The starting design was a 119-residue nanobody (VHH) directed at a MobA-like NTP transferase domain-containing protein from unclassified Gammaproteobacteria. All structures and binding effects described here were computed, and none was measured.

Target sequence: MGIKLKIGALVLAAGFSRRFGRDKRIEPLHGNEPMVIQTIENLVRHFEEIIVVLRSNDQTIADLILSKFEAAKIIIHHAKDSIEGMGRSLASAITTVNQRKWASAFVFLGDMPYLEPETISRLKTEATTYPSHIIVPKFGTATGHPVCFPNRFYKELGFLSGDIGAKRIVRSNLECVRFIQTSDRGVTLDIDTLSDID

Starting nanobody sequence: EVQLVESGGGLVQPGGSLRLSCAASGFDFGDYWMSWVRQAPGKGLEWVSYISPVTGYTNYADSVKGRFTISRDNSKNTLYLQMNSLRAEDTASYYCARNRGYGRRFSVWGQGTLVTVSS

Folding the sequences together gives this model.
Amino acid sequence: MGIKLKIGALVLAAGFSRRFGRDKRIEPLHGNEPMVIQTIENLVRHFEEIIVVLRSNDQTIADLILSKFEAAKIIIHHAKDSIEGMGRSLASAITTVNQRKWASAFVFLGDMPYLEPETISRLKTEATTYPSHIIVPKFGTATGHPVCFPNRFYKELGFLSGDIGAKRIVRSNLECVRFIQTSDRGVTLDIDTLSDID
Amino acid sequence: EVQLVESGGGLVQPGGSLRLSCAASGFDFGDYWMSWVRQAPGKGLEWVSYISPVTGYTNYADSVKGRFTISRDNSKNTLYLQMNSLRAEDTASYYCARNRGYGRRFSVWGQGTLVTVSS
């Protein structure tokens, strides 16, 4: 009997619009698909299970996601306090992560569809090779997303509140962090910082 | 070795149609967004269209919208461009390109196939 380490993807999409004053996750794109769909599109061949964190009133977009990715294991988590910040959205989803028994969780932002497949594959390889380390991609001097947390950090993640993201946990645990330098700008780019590229 | 090889270019009259193909090898084609990009004689590169790896989500430049259709067959590692209602301004070398992700950044290019639209 072989036991496969479960590494899942957690996509934070509940607090997206508050940062920019518009709901970029459902802003129409050519071809009628919201940006969060493009972000998930990049993940479905790399992760067996994906948790998507949405606002409590996002049933329409939840239904669209589930209809587009029927073959994938998409789990919708509705964050009750999502308006209170990204840290709260992440913290609320930890219960669902624990229920899925993930050995590690990659935390993705819902507005970052620009990641290259090789970057995702490389970060997963690092997470499986160093299963007790936090995996953090870097482009130049900038740290980016996704960040991978081994399950021993889930308790700390569950205590996040307000706009405080996971960066504090990384800074407090540098001895357990592997920084992965990449030439992939997609680790730091989102839709609002890439207007000249798209 | 990563390769993209285009075919199907040629001479066609205005109003005609042409179908381009791009054979991909040396990488997992089903993981990648793919694009067509063209270059008219003496001009810069113009992005034409892209298609997503899994659901087949597509986007087109305004100049070709409604006339061109991008498609892919992941089982054959092949990208296609169906070009209808061709115009003289569609005359260009057409390149198959592998995207770095969503958007219009490219990591691999084919050598191109020439399309000439002329009476």

Residues are numbered sequentially along each chain, without an antibody numbering scheme. The nanobody's CDR1 lay against target R45, P117 and E118, its CDR2 gathered around target E41 on a helix, and its CDR3 followed the target loop from P113 to E116. Every change was made in the nanobody, and each mutant was built on and compared with the incumbent, the best design up to that point.

## Mutant 1: Y102R

In CDR3, Y102 rested against target Q38, P113 and Y114, with a backbone hydrogen bond to P113. Y102R seemed to diminish predicted affinity and was not kept. The arginine preserved those contacts, hydrogen-bonded to target Q38 and formed a salt bridge with target D198, while contacts in CDR2 rearranged. A flexible, charged chain may have filled this site less well than an aromatic ring.

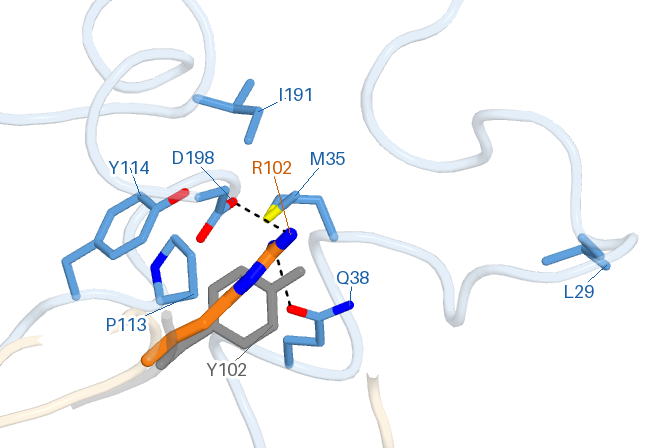
Y102R is shown beside target Q38, P113, Y114 and D198, with the old side chain gray, the new one orange and target residues blue. The close-ups each come from a single predicted structure, whose polar contacts are dashed; the discussion ignores those that don't recur across predictions.

## Mutant 2: G101F and Y102I

These adjacent changes replaced G101, which only grazed target P113, Y114 and L115, and the Y102 ring beside target Q38. The model suggested that the pair left affinity far lower than before, and no reliable binding geometry emerged. Added bulk at 101 or β-branching at 102 could have distorted CDR3, but their effects were not separable.

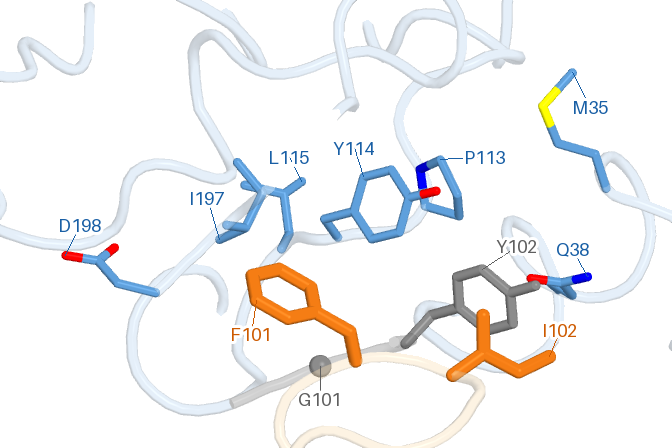
G101F and Y102I are shown near target Q38, P113, Y114 and L115.

## Mutant 3: T58K

T58 in CDR2 only brushed target G31. With T58K applied, contact with the target was expected to persist about unchanged, and the incumbent stayed. The lysine found no lasting partner, probably because this position lay outside the working interface.

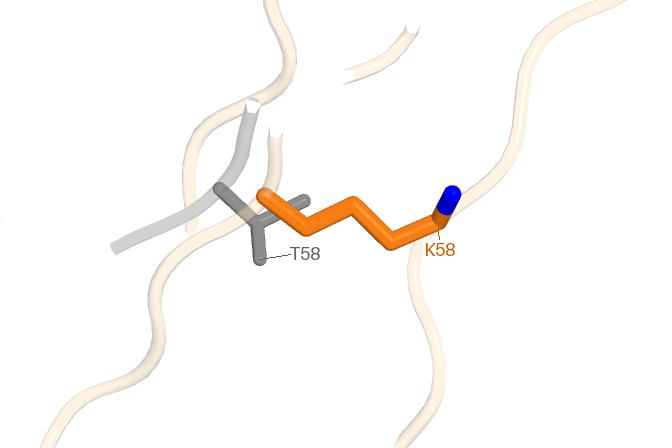
T58K is shown with no target residue close enough to be drawn.

## Mutant 4: W33Y

W33 in CDR1 lay against target Q38 and hydrogen-bonded to target N42. W33Y seemed to diminish predicted affinity sharply, leaving the nanobody without a dependable placement. Tyrosine is also aromatic, but its shape and the position of its hydrogen-bond donor differ, so it may have fitted poorly where the indole had sat.

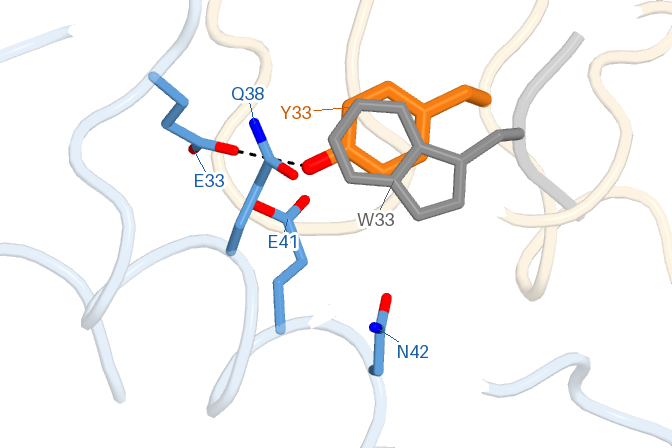
W33Y is shown near target Q38, E41 and N42.

## Mutant 5: V54H and R105N

V54 in CDR2 nestled against target E41, V44 and R45, and R105 in CDR3 hydrogen-bonded to the backbone of target Y114. The model suggested that these changes left affinity much lower, and it could not settle on a complex. Histidine may have suited the valine's niche poorly, or asparagine may have been too short to reach Y114.

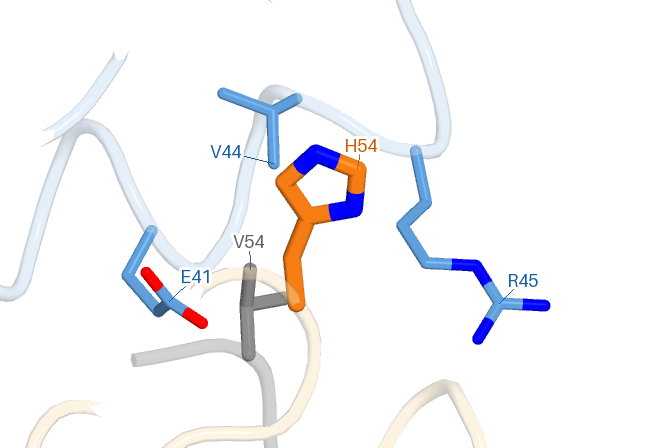
V54H is shown beside target E41, V44 and R45.

## Mutant 6: Y57A and Y102S

Y57 in CDR2 covered target H30, G31 and E33 and hydrogen-bonded to the H30 backbone, while Y102 lay against target Q38, P113 and Y114. With both replaced, contact was expected to weaken greatly, and no trustworthy pose was found. Losing both rings probably removed considerable buried surface, although neither change could be blamed individually.

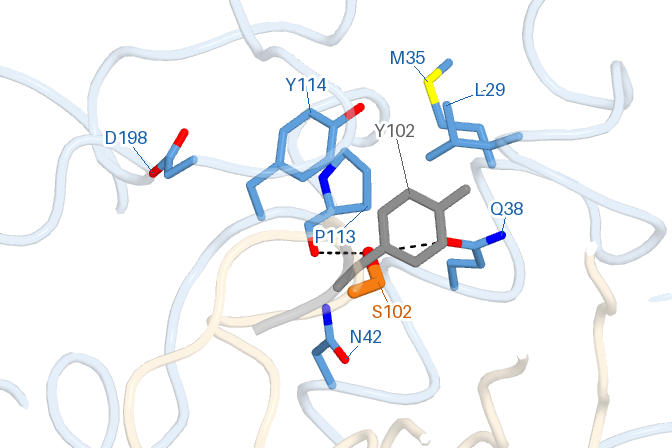
Y102S is shown near target Q38, P113 and Y114.

## Mutant 7: Y32F and Y102W

Y32 in CDR1 touched target P117 and E118 and hydrogen-bonded to E118, and Y102 occupied the site by target P113. Together, Y32F and Y102W seemed to diminish predicted affinity severely, and the binding mode became uncertain. Keeping both positions aromatic was insufficient, perhaps because phenylalanine lacks the hydroxyl or because tryptophan needs more room.

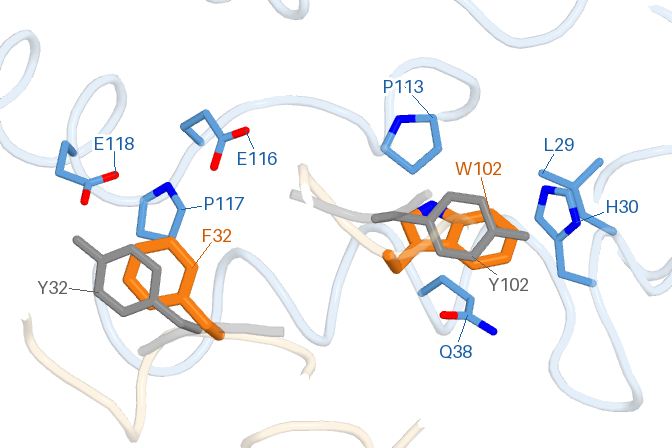
Y32F and Y102W are shown near target Q38, P113, P117 and E118.

## Mutant 8: T55S

T55 in CDR2 hydrogen-bonded to target E41 through both backbone and side chain, and leaned on target E41 and F69. The model suggested that T55S left affinity about where it was, so it was not adopted. Serine kept the hydrogen bonds but lost the packing, while nanobody W33 gained contact with target E41. The threonine methyl apparently contributed little.

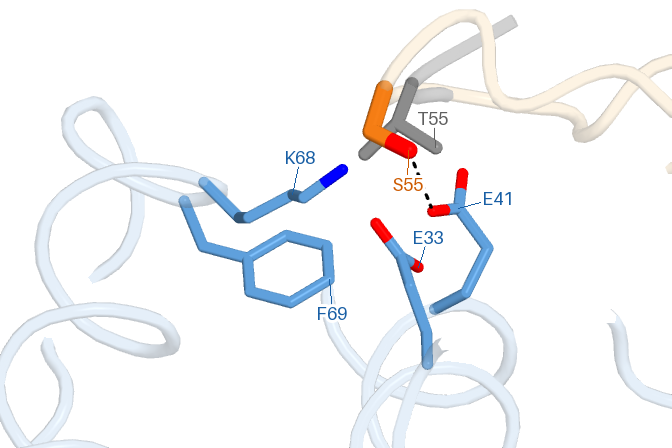
T55S is shown near target E33, E41, K68 and F69.

## Mutant 9: W33N and Y102H

W33 had engaged target Q38 and N42, and Y102 had met target Q38, P113 and Y114. With these changes applied, contact was expected to weaken, and the mutant was set aside. N33 had no steady partner. H102 kept the backbone bond to target P113, left Y114, and hydrogen-bonded to N42 and the Q38 backbone. By taking over the N42 bond, histidine may have partly covered for tryptophan, which could explain a milder loss than with W33Y.

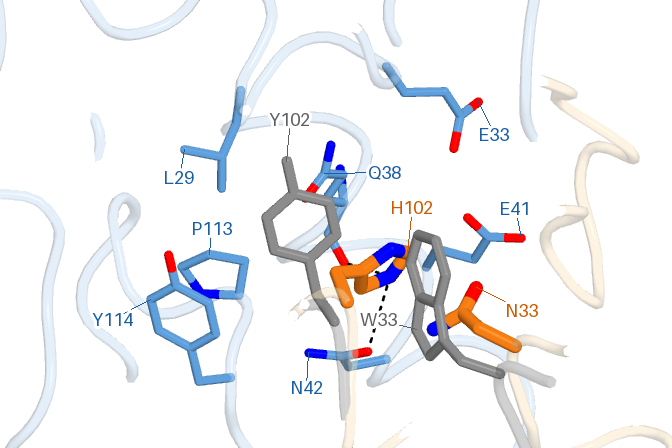
W33N and Y102H are shown near target Q38, E41, N42 and P113.

## Mutant 10: P53G

P53 in CDR2 sat against target E41. P53G seemed to diminish predicted affinity drastically, and no well-defined complex remained. Exchanging the most constrained residue for the most flexible may have loosened the turn that presented nanobody S52, V54 and T55 to that glutamate.

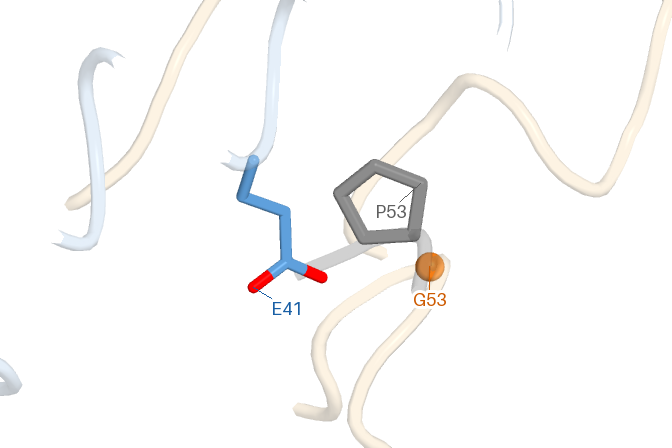
P53G is shown beside target E41.

## Mutant 11: Y32R and T55R

Y32 had touched target P117 and E118, and T55 had touched target E41 and F69. The model suggested that these changes left affinity higher than before, and the mutant became the incumbent.

R32 formed salt bridges with target E116 and E118 while staying against P117. R55 bridged to target E33 and E41 and retained the backbone bond and packing, although it approached the like-charged target K68. The pose shifted: nanobody D31 gained a hydrogen bond to target H46, Y50 gained one to the target H30 backbone, and R98 lost its salt bridge with target E118. Placing positive charge beside these acidic patches probably helped, but neither arginine was tested alone.

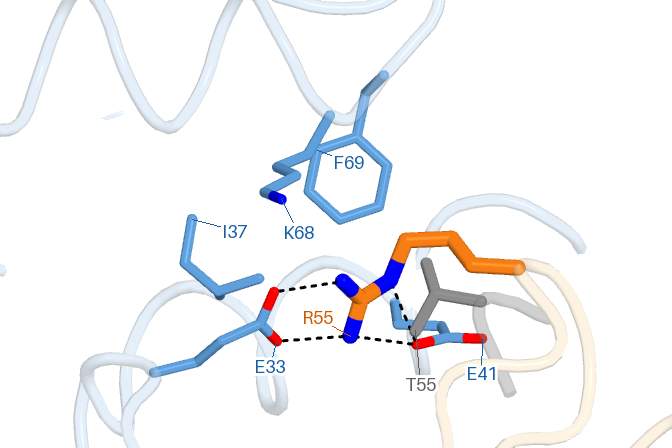
T55R is shown near target E33, E41, K68 and F69.

## Mutant 12: Y50T and G56R

In the new incumbent's CDR2, Y50 lay against target H30 and hydrogen-bonded to its backbone, while G56 scarcely met target E41. With Y50T and G56R applied, contact was expected to weaken greatly, and the nanobody could not be placed reliably. Threonine may have been too small to cover H30, or the turn may have needed glycine's backbone freedom.

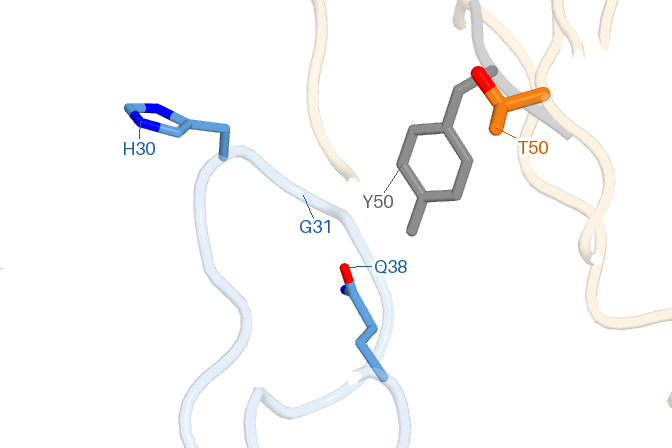
Y50T is shown near target H30, G31 and Q38.

## Mutant 13: D28E and N99R

D28 in CDR1 formed a salt bridge with target R45, and N99 in CDR3 lay only marginally against target H30 and E116. This pair seemed to diminish predicted affinity sharply and gave no credible pose. D28E preserved the charge, so crowding by R99 was a plausible cause, though the longer acid could also have been responsible.

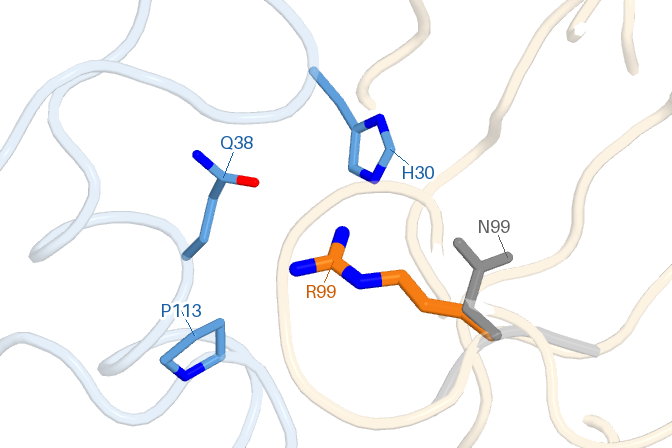
N99R, laid onto the earlier design's pose, is shown near target H30, Q38 and P113.

## Mutant 14: R55N and R105L

R55 bridged to target E33 and E41, and R105 now rested against target Y114. The model suggested that replacing both left affinity far lower, with no settled binding mode. Loss of the R55 salt bridges may have contributed. However, small neutral residues had been tolerated at 55 earlier, and both mutants lacking R105 fared badly, so that position was also suspect.

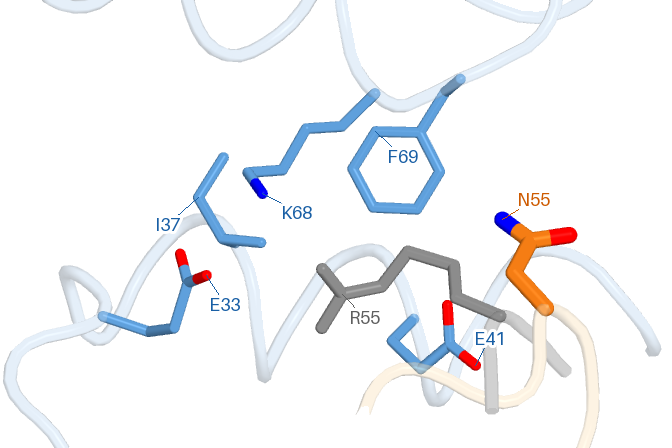
R55N is shown near target E33, E41, K68 and F69.

## Mutant 15: V54I and Y57S

V54 touched target E41, V44 and R45, and Y57 now lay against target E33. With V54I and Y57S applied, contact was expected to persist roughly unchanged, and neither was carried forward. I54 retained E41 and R45 but lost V44, and S57 hydrogen-bonded to E33. Nanobody Y50 and Y102 lost contacts with target H30. The new bond may have offset these losses, and the ring at 57 appeared dispensable in this background.

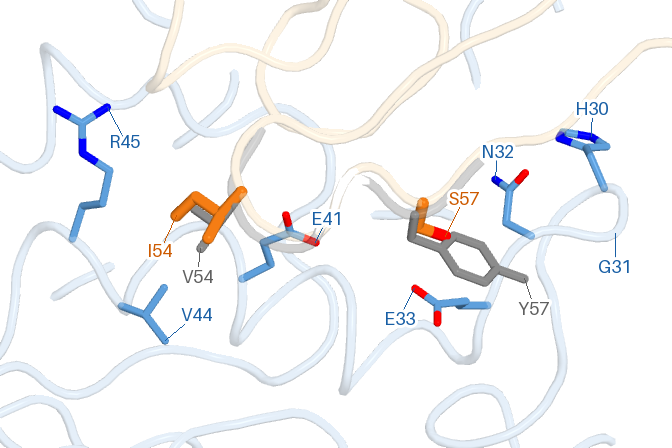
V54I and Y57S are shown near target H30, E33, E41, V44 and R45.

## Mutant 16: Y50L

Y50 still lay against target H30 and hydrogen-bonded to its backbone. Y50L seemed to enhance predicted affinity and was retained. Leucine gave up that bond but fitted against both target L29 and H30. Among its nanobody neighbours, W33 gained contact with target H30, framework W47 reached target L29, and Y57 regained its bond to the H30 backbone. A medium-sized hydrophobic side chain probably let this target loop settle closer while still covering it, as threonine may not have done.

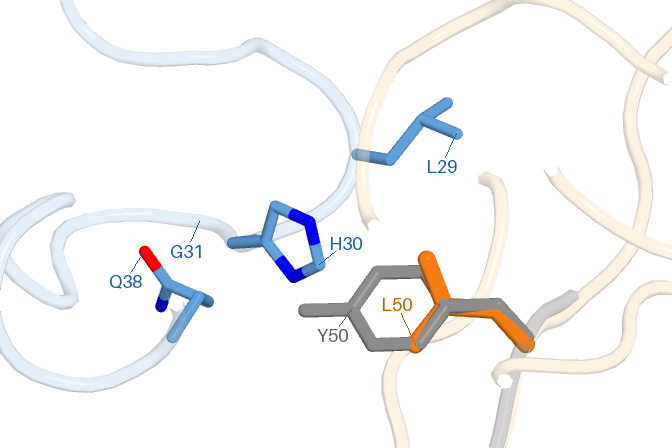
Y50L is shown near target L29, H30, G31 and Q38.

## The final design

Mutant 16 was the best design overall, carrying Y32R, Y50L and T55R. It was predicted to bind far better than the starting nanobody, and its interface was modelled with confidence.

Final nanobody sequence: EVQLVESGGGLVQPGGSLRLSCAASGFDFGDRWMSWVRQAPGKGLEWVSLISPVRGYTNYADSVKGRFTISRDNSKNTLYLQMNSLRAEDTASYYCARNRGYGRRFSVWGQGTLVTVSS

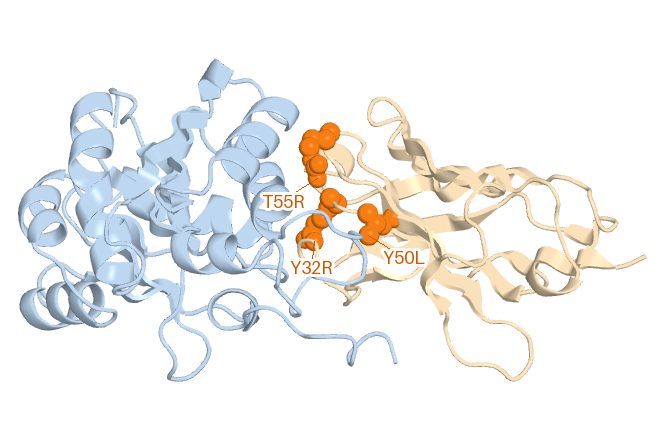
The final complex is shown with the target pale blue, the nanobody pale orange and the side chains that differ from the start as orange spheres.

## What the predictions favored

The predictions favored arginines at nanobody positions 32 and 55, taken together, facing the target's E116/E118 and E33/E41 patches. Target R45 was met by the acidic D28 and D31, and target L29 and H30 were best served by leucine at 50. Nanobody W33 and P53 were worth preserving against the helix bearing target Q38, E41 and N42. So was Y102, which finally lay among target M35, Q38, T39, M112 and P113, and which no replacement improved on.

Position 54 accepted valine or isoleucine, and positions 57 and 58 offered some latitude. The predictions argued against loosening the CDR2 turn and against assuming that aromatic residues are interchangeable. More tentatively, since the evidence came from paired changes, they discouraged removing R105 or adding bulk at G56, N99 or G101. Extra positive charge was no general remedy, and was favored only where it reached target carboxylates while preserving the existing packing.